A helical protein surface with a few exposed aromatic residues poses a mixed chemical problem. A binder has to cover greasy patches and also satisfy the charged and polar groups around them. The target here is a TfoX/Sxy family protein from Chloroflexota, and the binder is a nanobody, a single antibody domain that makes contact through three loops, CDR1, CDR2 and CDR3. Everything below, structures and outcomes alike, is computed, read from a model's own scoring of the interface; nothing has been measured.

Target sequence: MRGDLVKLRNIGAKSAAKLADIGVTSSSQLAEMGAVEAYRRLRSQRDVNIAMLWALQGALLDLPWYDLPPDIKQALLDELAEQPSAPDAQF

Starting nanobody: QVQLAESGGGLVQPGGSLRLSCSASGGDFDFDLTGWYRQAPGKQRELVASIVRDPSGRTNYADSVKGRFTISRDNVEKRVYLEMNNLKPEDTAVYYCNAKDPWDNYWGQGTQVTVSS

Residues are numbered sequentially along each chain. On the target, the site combines Trp65, Tyr66, Met52 and Ala55 with the charged residues Lys14, Lys18 and Asp67. In the starting model, the binder's Asp32 (CDR1) hydrogen-bonds to Trp65, Val52 (CDR2) lies against Tyr66, and Arg58 (CDR2) forms a salt bridge with Asp67. From CDR3, Lys100 and Pro102 rest on Trp65, while Trp103 covers Lys14, Ser15, Lys18, Val48 and Met52. This design is the first template; a variant replaces it only if it is predicted to bind better.

Q: Would the mutation Arg58 to Met, in CDR2, likely compromise the binder's hold on the target?

A: Yes, the hold is predicted to weaken, so the template stays. Arg58 pairs its positive charge with the target's Asp67. Met58 is uncharged and cannot form that salt bridge, which probably contributes to the loss. The variant's own contacts are not modelled reliably enough to read.

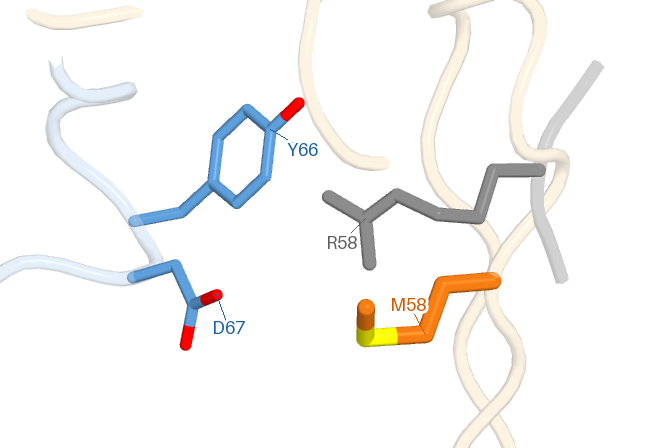
Arg58 to Met in close-up, with the old side chain gray, the new one orange, and the target's Tyr66 and Asp67 blue. Only one of the repeated predictions is pictured each time, with dashes for its possible hydrogen bonds; some don't hold up in repeat predictions, and the text doesn't count them.

Q: Assuming the Leu33 to Tyr variant, changed in CDR1, were built, would it beat the template at binding the target?

A: Probably not; it is predicted to fall short, and Leu33 remains. In the template, Leu33 only grazes the target's Tyr66. The model gives no dependable placement for Tyr33, so the contacts leave this result unexplained.

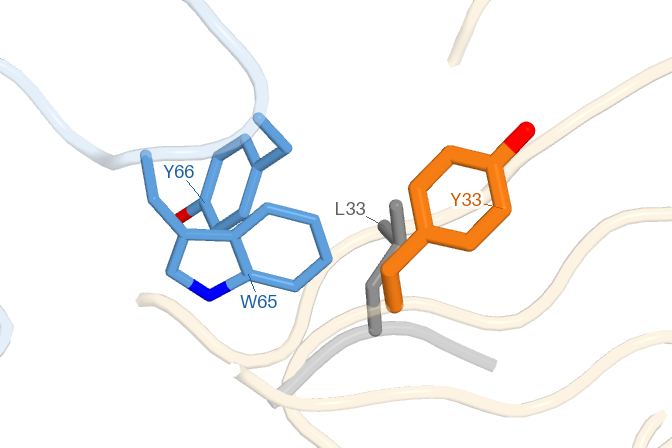
Leu33 to Tyr, shown beside the target's Trp65 and Tyr66.

Q: Predict the direction in which Pro102 to Glu, in CDR3, shifts affinity for the target.

A: Upward; predicted affinity rises, and Glu102 joins the template. Pro102 touches the target's Met52, Ala55 and Trp65, whereas Glu102 keeps only Met52 and Ala55. Losing a contact does not explain a gain, so the reason stays open.

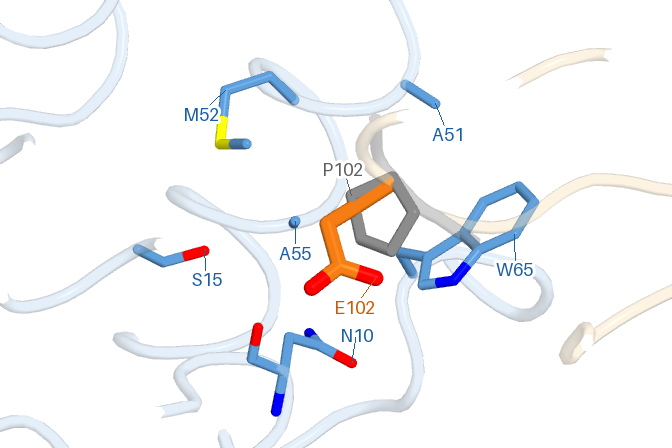
Pro102 to Glu, with the target's Met52, Ala55 and Trp65 among the residues drawn.

Q: Do three mutations together, Pro55 to Glu in CDR2 plus Lys100 to Glu and Glu102 to Pro in CDR3, weaken or strengthen binding to the target?

A: They strengthen it, by a large predicted margin, and all three enter the template. Lys100 rests on the target's Trp65; Glu100 keeps that contact, adds Asn49 and Ala51, and hydrogen-bonds to Asn49. Pro102 returns, regaining Trp65 and forming a backbone-to-backbone hydrogen bond with Met52. The backbones of Asp101 and Trp103 now also hydrogen-bond to Asn49. Residue 55 has no steady contact before or after. The added polar contacts at Asn49 may account for much of the gain, but the mutations are not separated.

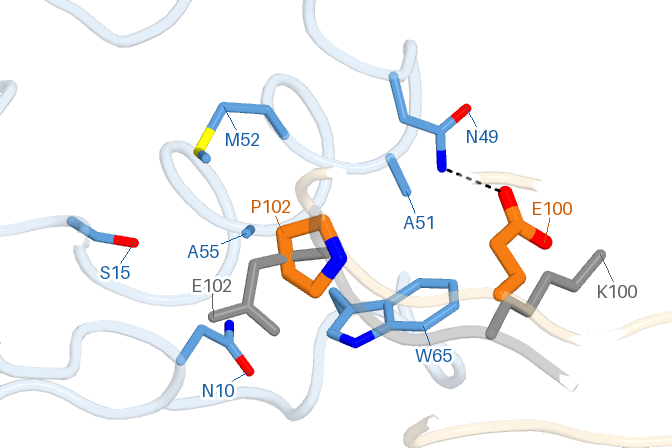
Glu102 to Pro and Lys100 to Glu, near the target's Asn49, Met52, Ala55 and Trp65.

Q: Say whether combining Leu33 to Trp, Asp54 to Ile and Trp103 to His raises binding.

A: It doesn't; the prediction is weaker binding, and the template is kept. Trp33 still covers the target's Trp65, as Leu33 does. Asp54 hydrogen-bonds to Tyr66, but Ile54 merely brushes it. His103 holds Lys14, Ser15 and Lys18 but gives up Arg46, Val48 and Met52. His is smaller than Trp, which may explain that lost coverage, though the three mutations share the blame.

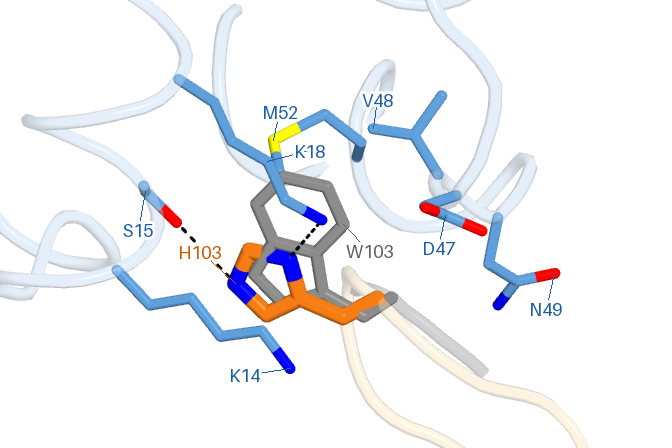
Trp103 to His, with the target's Lys14, Ser15, Lys18, Val48 and Met52 among the residues drawn.

Q: Would Val52 to Asp, Arg58 to Trp and Glu100 to Asn, made together, likely compromise the hold of the binder?

A: Yes, severely, according to the prediction; the template stands. Val52 lies on the target's Tyr66, Arg58 pairs with Asp67, and Glu100 hydrogen-bonds to Asn49. The variant's contacts cannot be trusted. Trp58 has no charge to offer Asp67, a plausible part of the loss, but no single mutation can be singled out.

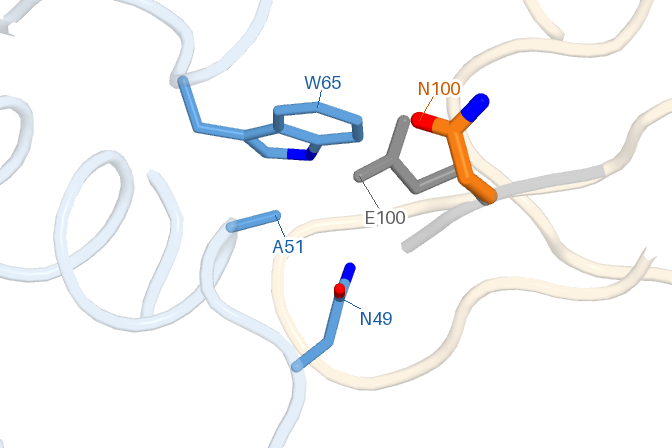
Glu100 to Asn, laid onto the earlier design's pose beside the target's Asn49, Ala51 and Trp65.

Q: If the Pro102 to Leu variant were built, would it beat the template?

A: Probably not; it is predicted to fall far short, so Pro102 stays. Pro102 touches the target's Met52, Ala55 and Trp65 and shares a backbone hydrogen bond with Met52. Leu is nonpolar too, so lost greasiness is not the answer, and without a reliable pose for Leu102 the cause remains unclear.

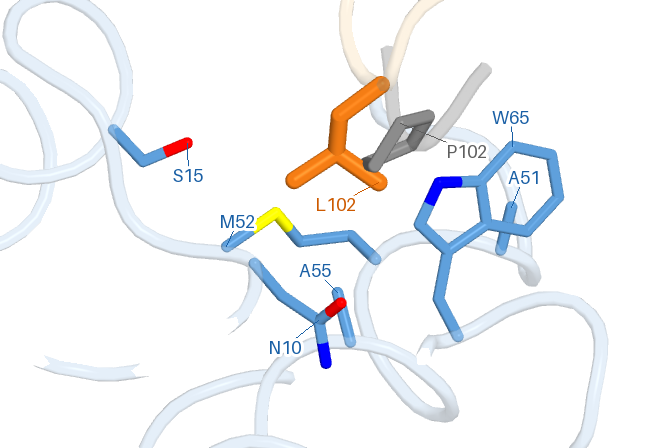
Pro102 to Leu, near the target's Met52, Ala55 and Trp65.

Q: Predict the direction in which Pro102 to Arg shifts affinity.

A: Sharply downward, by prediction, and the template does not change. Here a compact, nonpolar residue gives way to a long, positively charged one beside the target's Met52 and Ala55. That mismatch may hurt, but the uncharged Leu102 also does badly, so charge cannot be the whole story. Arg102's actual contacts are uncertain.

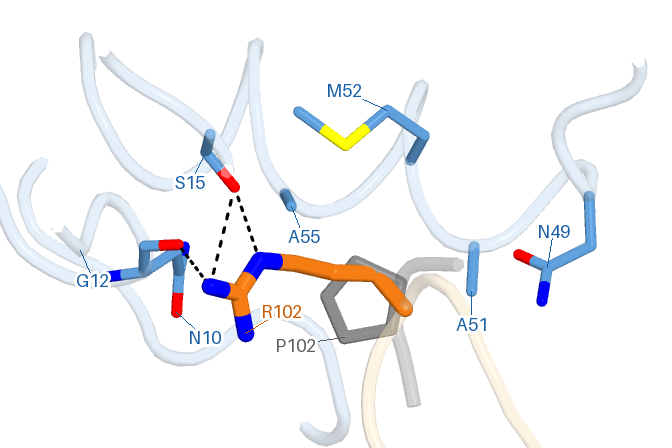
Pro102 to Arg, with the target's Asn49, Ala51, Met52 and Ala55 among the residues drawn.

Q: Does the set Asp32 to Ile, Pro102 to Trp and Asn105 to Thr weaken or strengthen binding?

A: It weakens it, with a large predicted drop, and the template is retained. Asp32 hydrogen-bonds to the target's Trp65; Ile32, with a nonpolar side chain, cannot, though it still touches Trp65. Trp102 gains Ala51, and its backbone bonds to Asn49 instead of Met52. Asn105 scarcely meets the target, and Thr105 has no steady contact. The whole pose shifts, and Glu100 loses its hydrogen bond to Asn49. New contacts elsewhere, including a salt bridge from Asp101 to Lys14, evidently don't compensate.

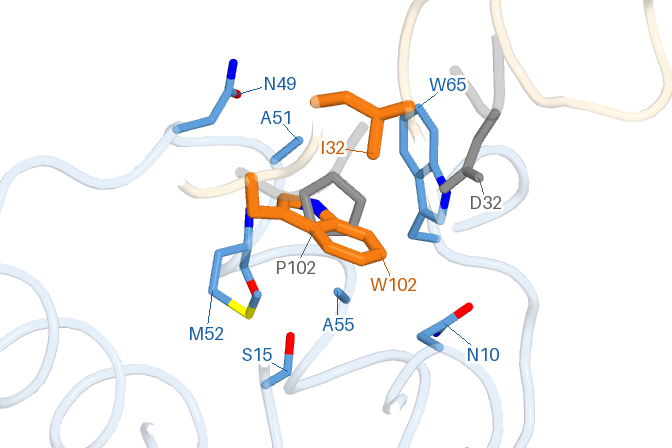
Pro102 to Trp and Asp32 to Ile, near the target's Asn49, Met52, Ala55 and Trp65.

Q: Say whether Val52 to Pro, Glu55 to Asp and Glu100 to Gly together raise binding.

A: They don't; they lower it greatly in the prediction, and the template holds. Glu100 reaches the target's Asn49, Ala51 and Trp65. Gly100 has no side chain with which to do so, a likely contributor. Val52's contact with Tyr66 is also at stake, while Glu55 has no steady contact to lose. The variant's pose is too uncertain to divide the blame.

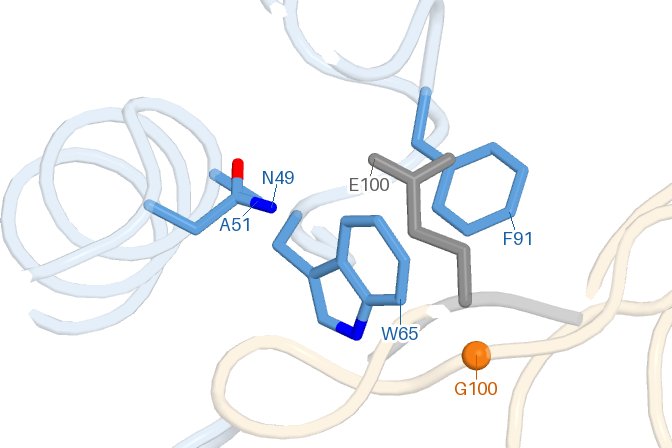
Glu100 to Gly, with the target's Asn49, Ala51 and Trp65 among the residues drawn.

Q: Would Leu33 to Ile, Glu100 to Ala and Asn105 to Ser likely compromise the hold?

A: Yes, and heavily, the model predicts; the template is unchanged. Ile33 keeps the target's Trp65 and adds Tyr66, and residue 105 remains marginal. Ala100, however, only skims Trp65 and loses Asn49 and Ala51. Its side chain is short and nonpolar, which probably matters. The backbone hydrogen bonds from Asp101, Pro102 and Trp103 disappear too, while Asp104 gains a salt bridge with Lys14.

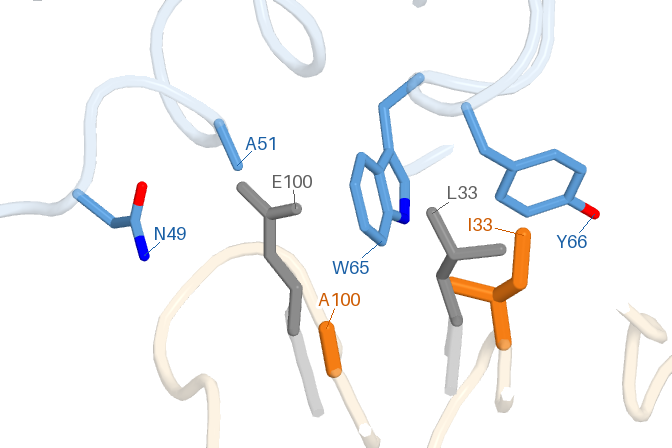
Glu100 to Ala and Leu33 to Ile, around the target's Asn49, Ala51, Trp65 and Tyr66.

Q: Assuming a variant with Leu33 to Arg, Asp101 to Glu and Asn105 to Thr were built, would it beat the template?

A: Most likely not; it is expected to be far weaker, and nothing carries forward. Leu33 rests on the target's Trp65, and Asp101 bonds to Asn49 through its backbone. Glu101 keeps the negative charge, whereas Arg33 puts a positive charge in place of a greasy side chain, possibly the more disruptive change. With no trustworthy pose, that remains a guess.

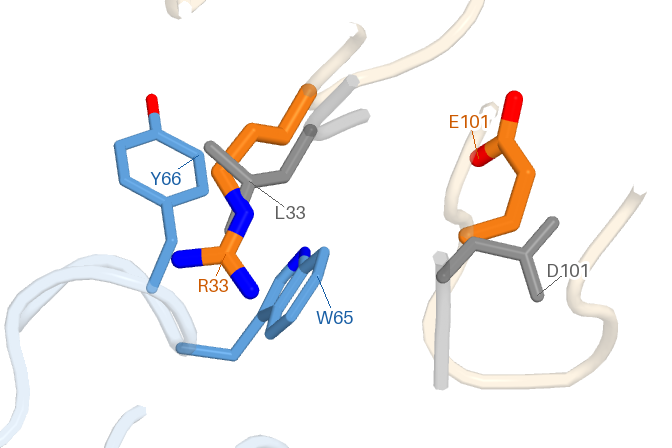
Asp101 to Glu and Leu33 to Arg, beside the target's Trp65 and Tyr66.

Q: Predict the direction in which Asp54 to Glu, Glu100 to Asp and Asp101 to Ile jointly shift affinity.

A: Steeply downward, in the model's estimate; the template remains. Asp100 keeps the negative charge of Glu100 but is shorter, so it may reach the target's Asn49 less well. Asp54's hydrogen bond to Tyr66 and Asp101's backbone bond to Asn49 are also in play, and the variant's contacts can't be resolved.

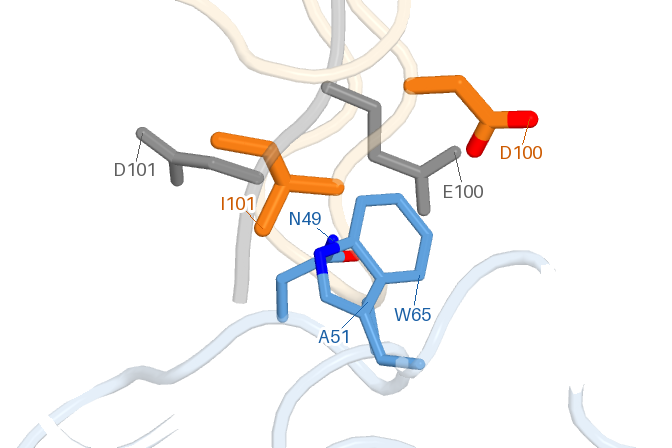
Glu100 to Asp and Asp101 to Ile, laid onto the earlier design's pose near the target's Asn49, Ala51 and Trp65.

Q: Do Glu55 to Asp, Glu100 to Ala and Asn105 to Asp weaken or strengthen binding?

A: They weaken it, again by a wide predicted margin, leaving the template as it was. Residue 55 has no steady contact either way, and residue 105 stays marginal beside the target's Asn49. Ala100 loses Asn49 and Ala51 and barely meets Trp65, and the backbone bonds from Asp101 and Trp103 to Asn49 vanish. The small, nonpolar Ala100 is the likeliest culprit, though not proven alone.

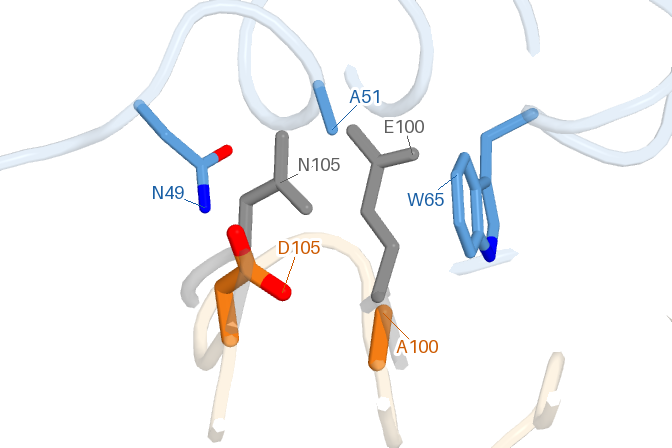
Glu100 to Ala and Asn105 to Asp, beside the target's Asn49, Ala51 and Trp65.

Q: Say whether Asp54 to Glu, on its own, raises binding.

A: It doesn't; predicted binding is essentially flat, and the template keeps Asp54. Both side chains hydrogen-bond to the target's Tyr66. They carry the same charge and differ only modestly in length, which probably explains the tie.

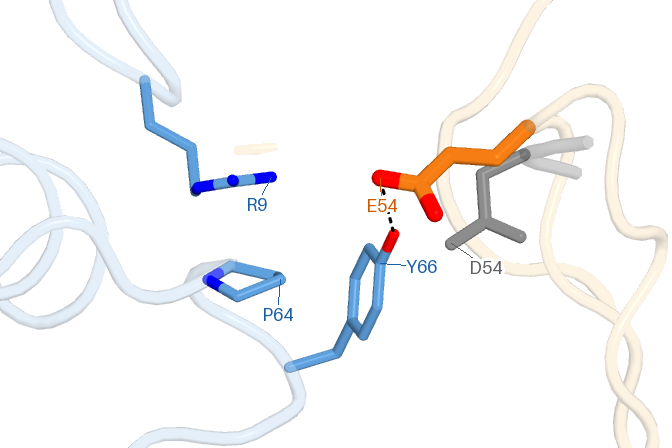
Asp54 to Glu, with the target's Tyr66 among the residues drawn.

Q: Would Arg58 to Tyr, Trp103 to Phe and Asp104 to Asn together likely compromise the binder's hold?

A: Yes, drastically, by prediction, and the template is kept. Trp103 spans the target's Lys14, Ser15, Lys18, Arg46, Val48 and Met52 and hydrogen-bonds to Ser15. Phe103 is smaller and its side chain cannot hydrogen-bond, a probable cost. Tyr58 also lacks the charge that pairs with Asp67. Asp104 only brushes Asn49. No confident model of the variant exists to weigh these losses.

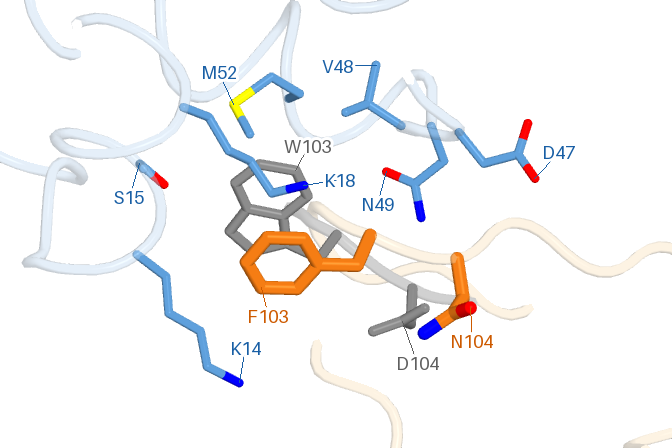
Trp103 to Phe and Asp104 to Asn, near the target's Lys14, Ser15, Lys18, Val48 and Met52.

The best design overall is therefore the template formed by Pro55 to Glu, Lys100 to Glu and Glu102 to Pro. Since Pro102 is back, it differs from the starting nanobody only at positions 55 and 100, yet it is predicted to bind far better. The model is moderately confident in its interface.

Final nanobody: QVQLAESGGGLVQPGGSLRLSCSASGGDFDFDLTGWYRQAPGKQRELVASIVRDESGRTNYADSVKGRFTISRDNVEKRVYLEMNNLKPEDTAVYYCNAEDPWDNYWGQGTQVTVSS

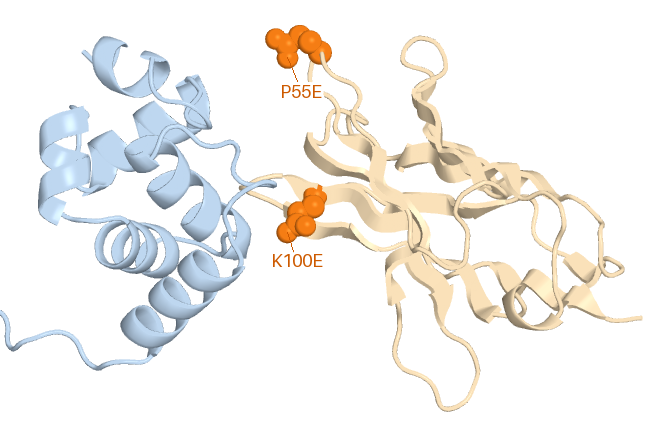
The whole final complex, with the target pale blue, the binder pale orange, and the side chains that differ from the start as orange spheres.

What does this target want from a binder? The predictions favor a long, negatively charged side chain at position 100, reaching Asn49, Ala51 and Trp65. Asn, Gly, Ala and Asp are all shorter, and every variant carrying one is far weaker, though always alongside other mutations. Position 102 favors compact Pro: Leu and Arg each fail alone, and Trp fails in company. Glu102 helps only in the earlier template with Lys100 and is never tested alone beside Glu100.

Position 103 appears to need the broad, hydrogen-bonding Trp, since the variants with His or Phe lose ground, again in combinations. Position 58 calls for a positive charge facing Asp67; Met alone weakens binding, and the sets containing Trp or Tyr do too. Position 54 suits an acid that can hydrogen-bond to Tyr66, either Asp or Glu. Leu33, Asp32 and Val52 are best left alone, although only Leu33 to Tyr is tested singly. Above all, the predictions advise against shortening residue 100, enlarging Pro102 in the final template, or removing the charge at Arg58.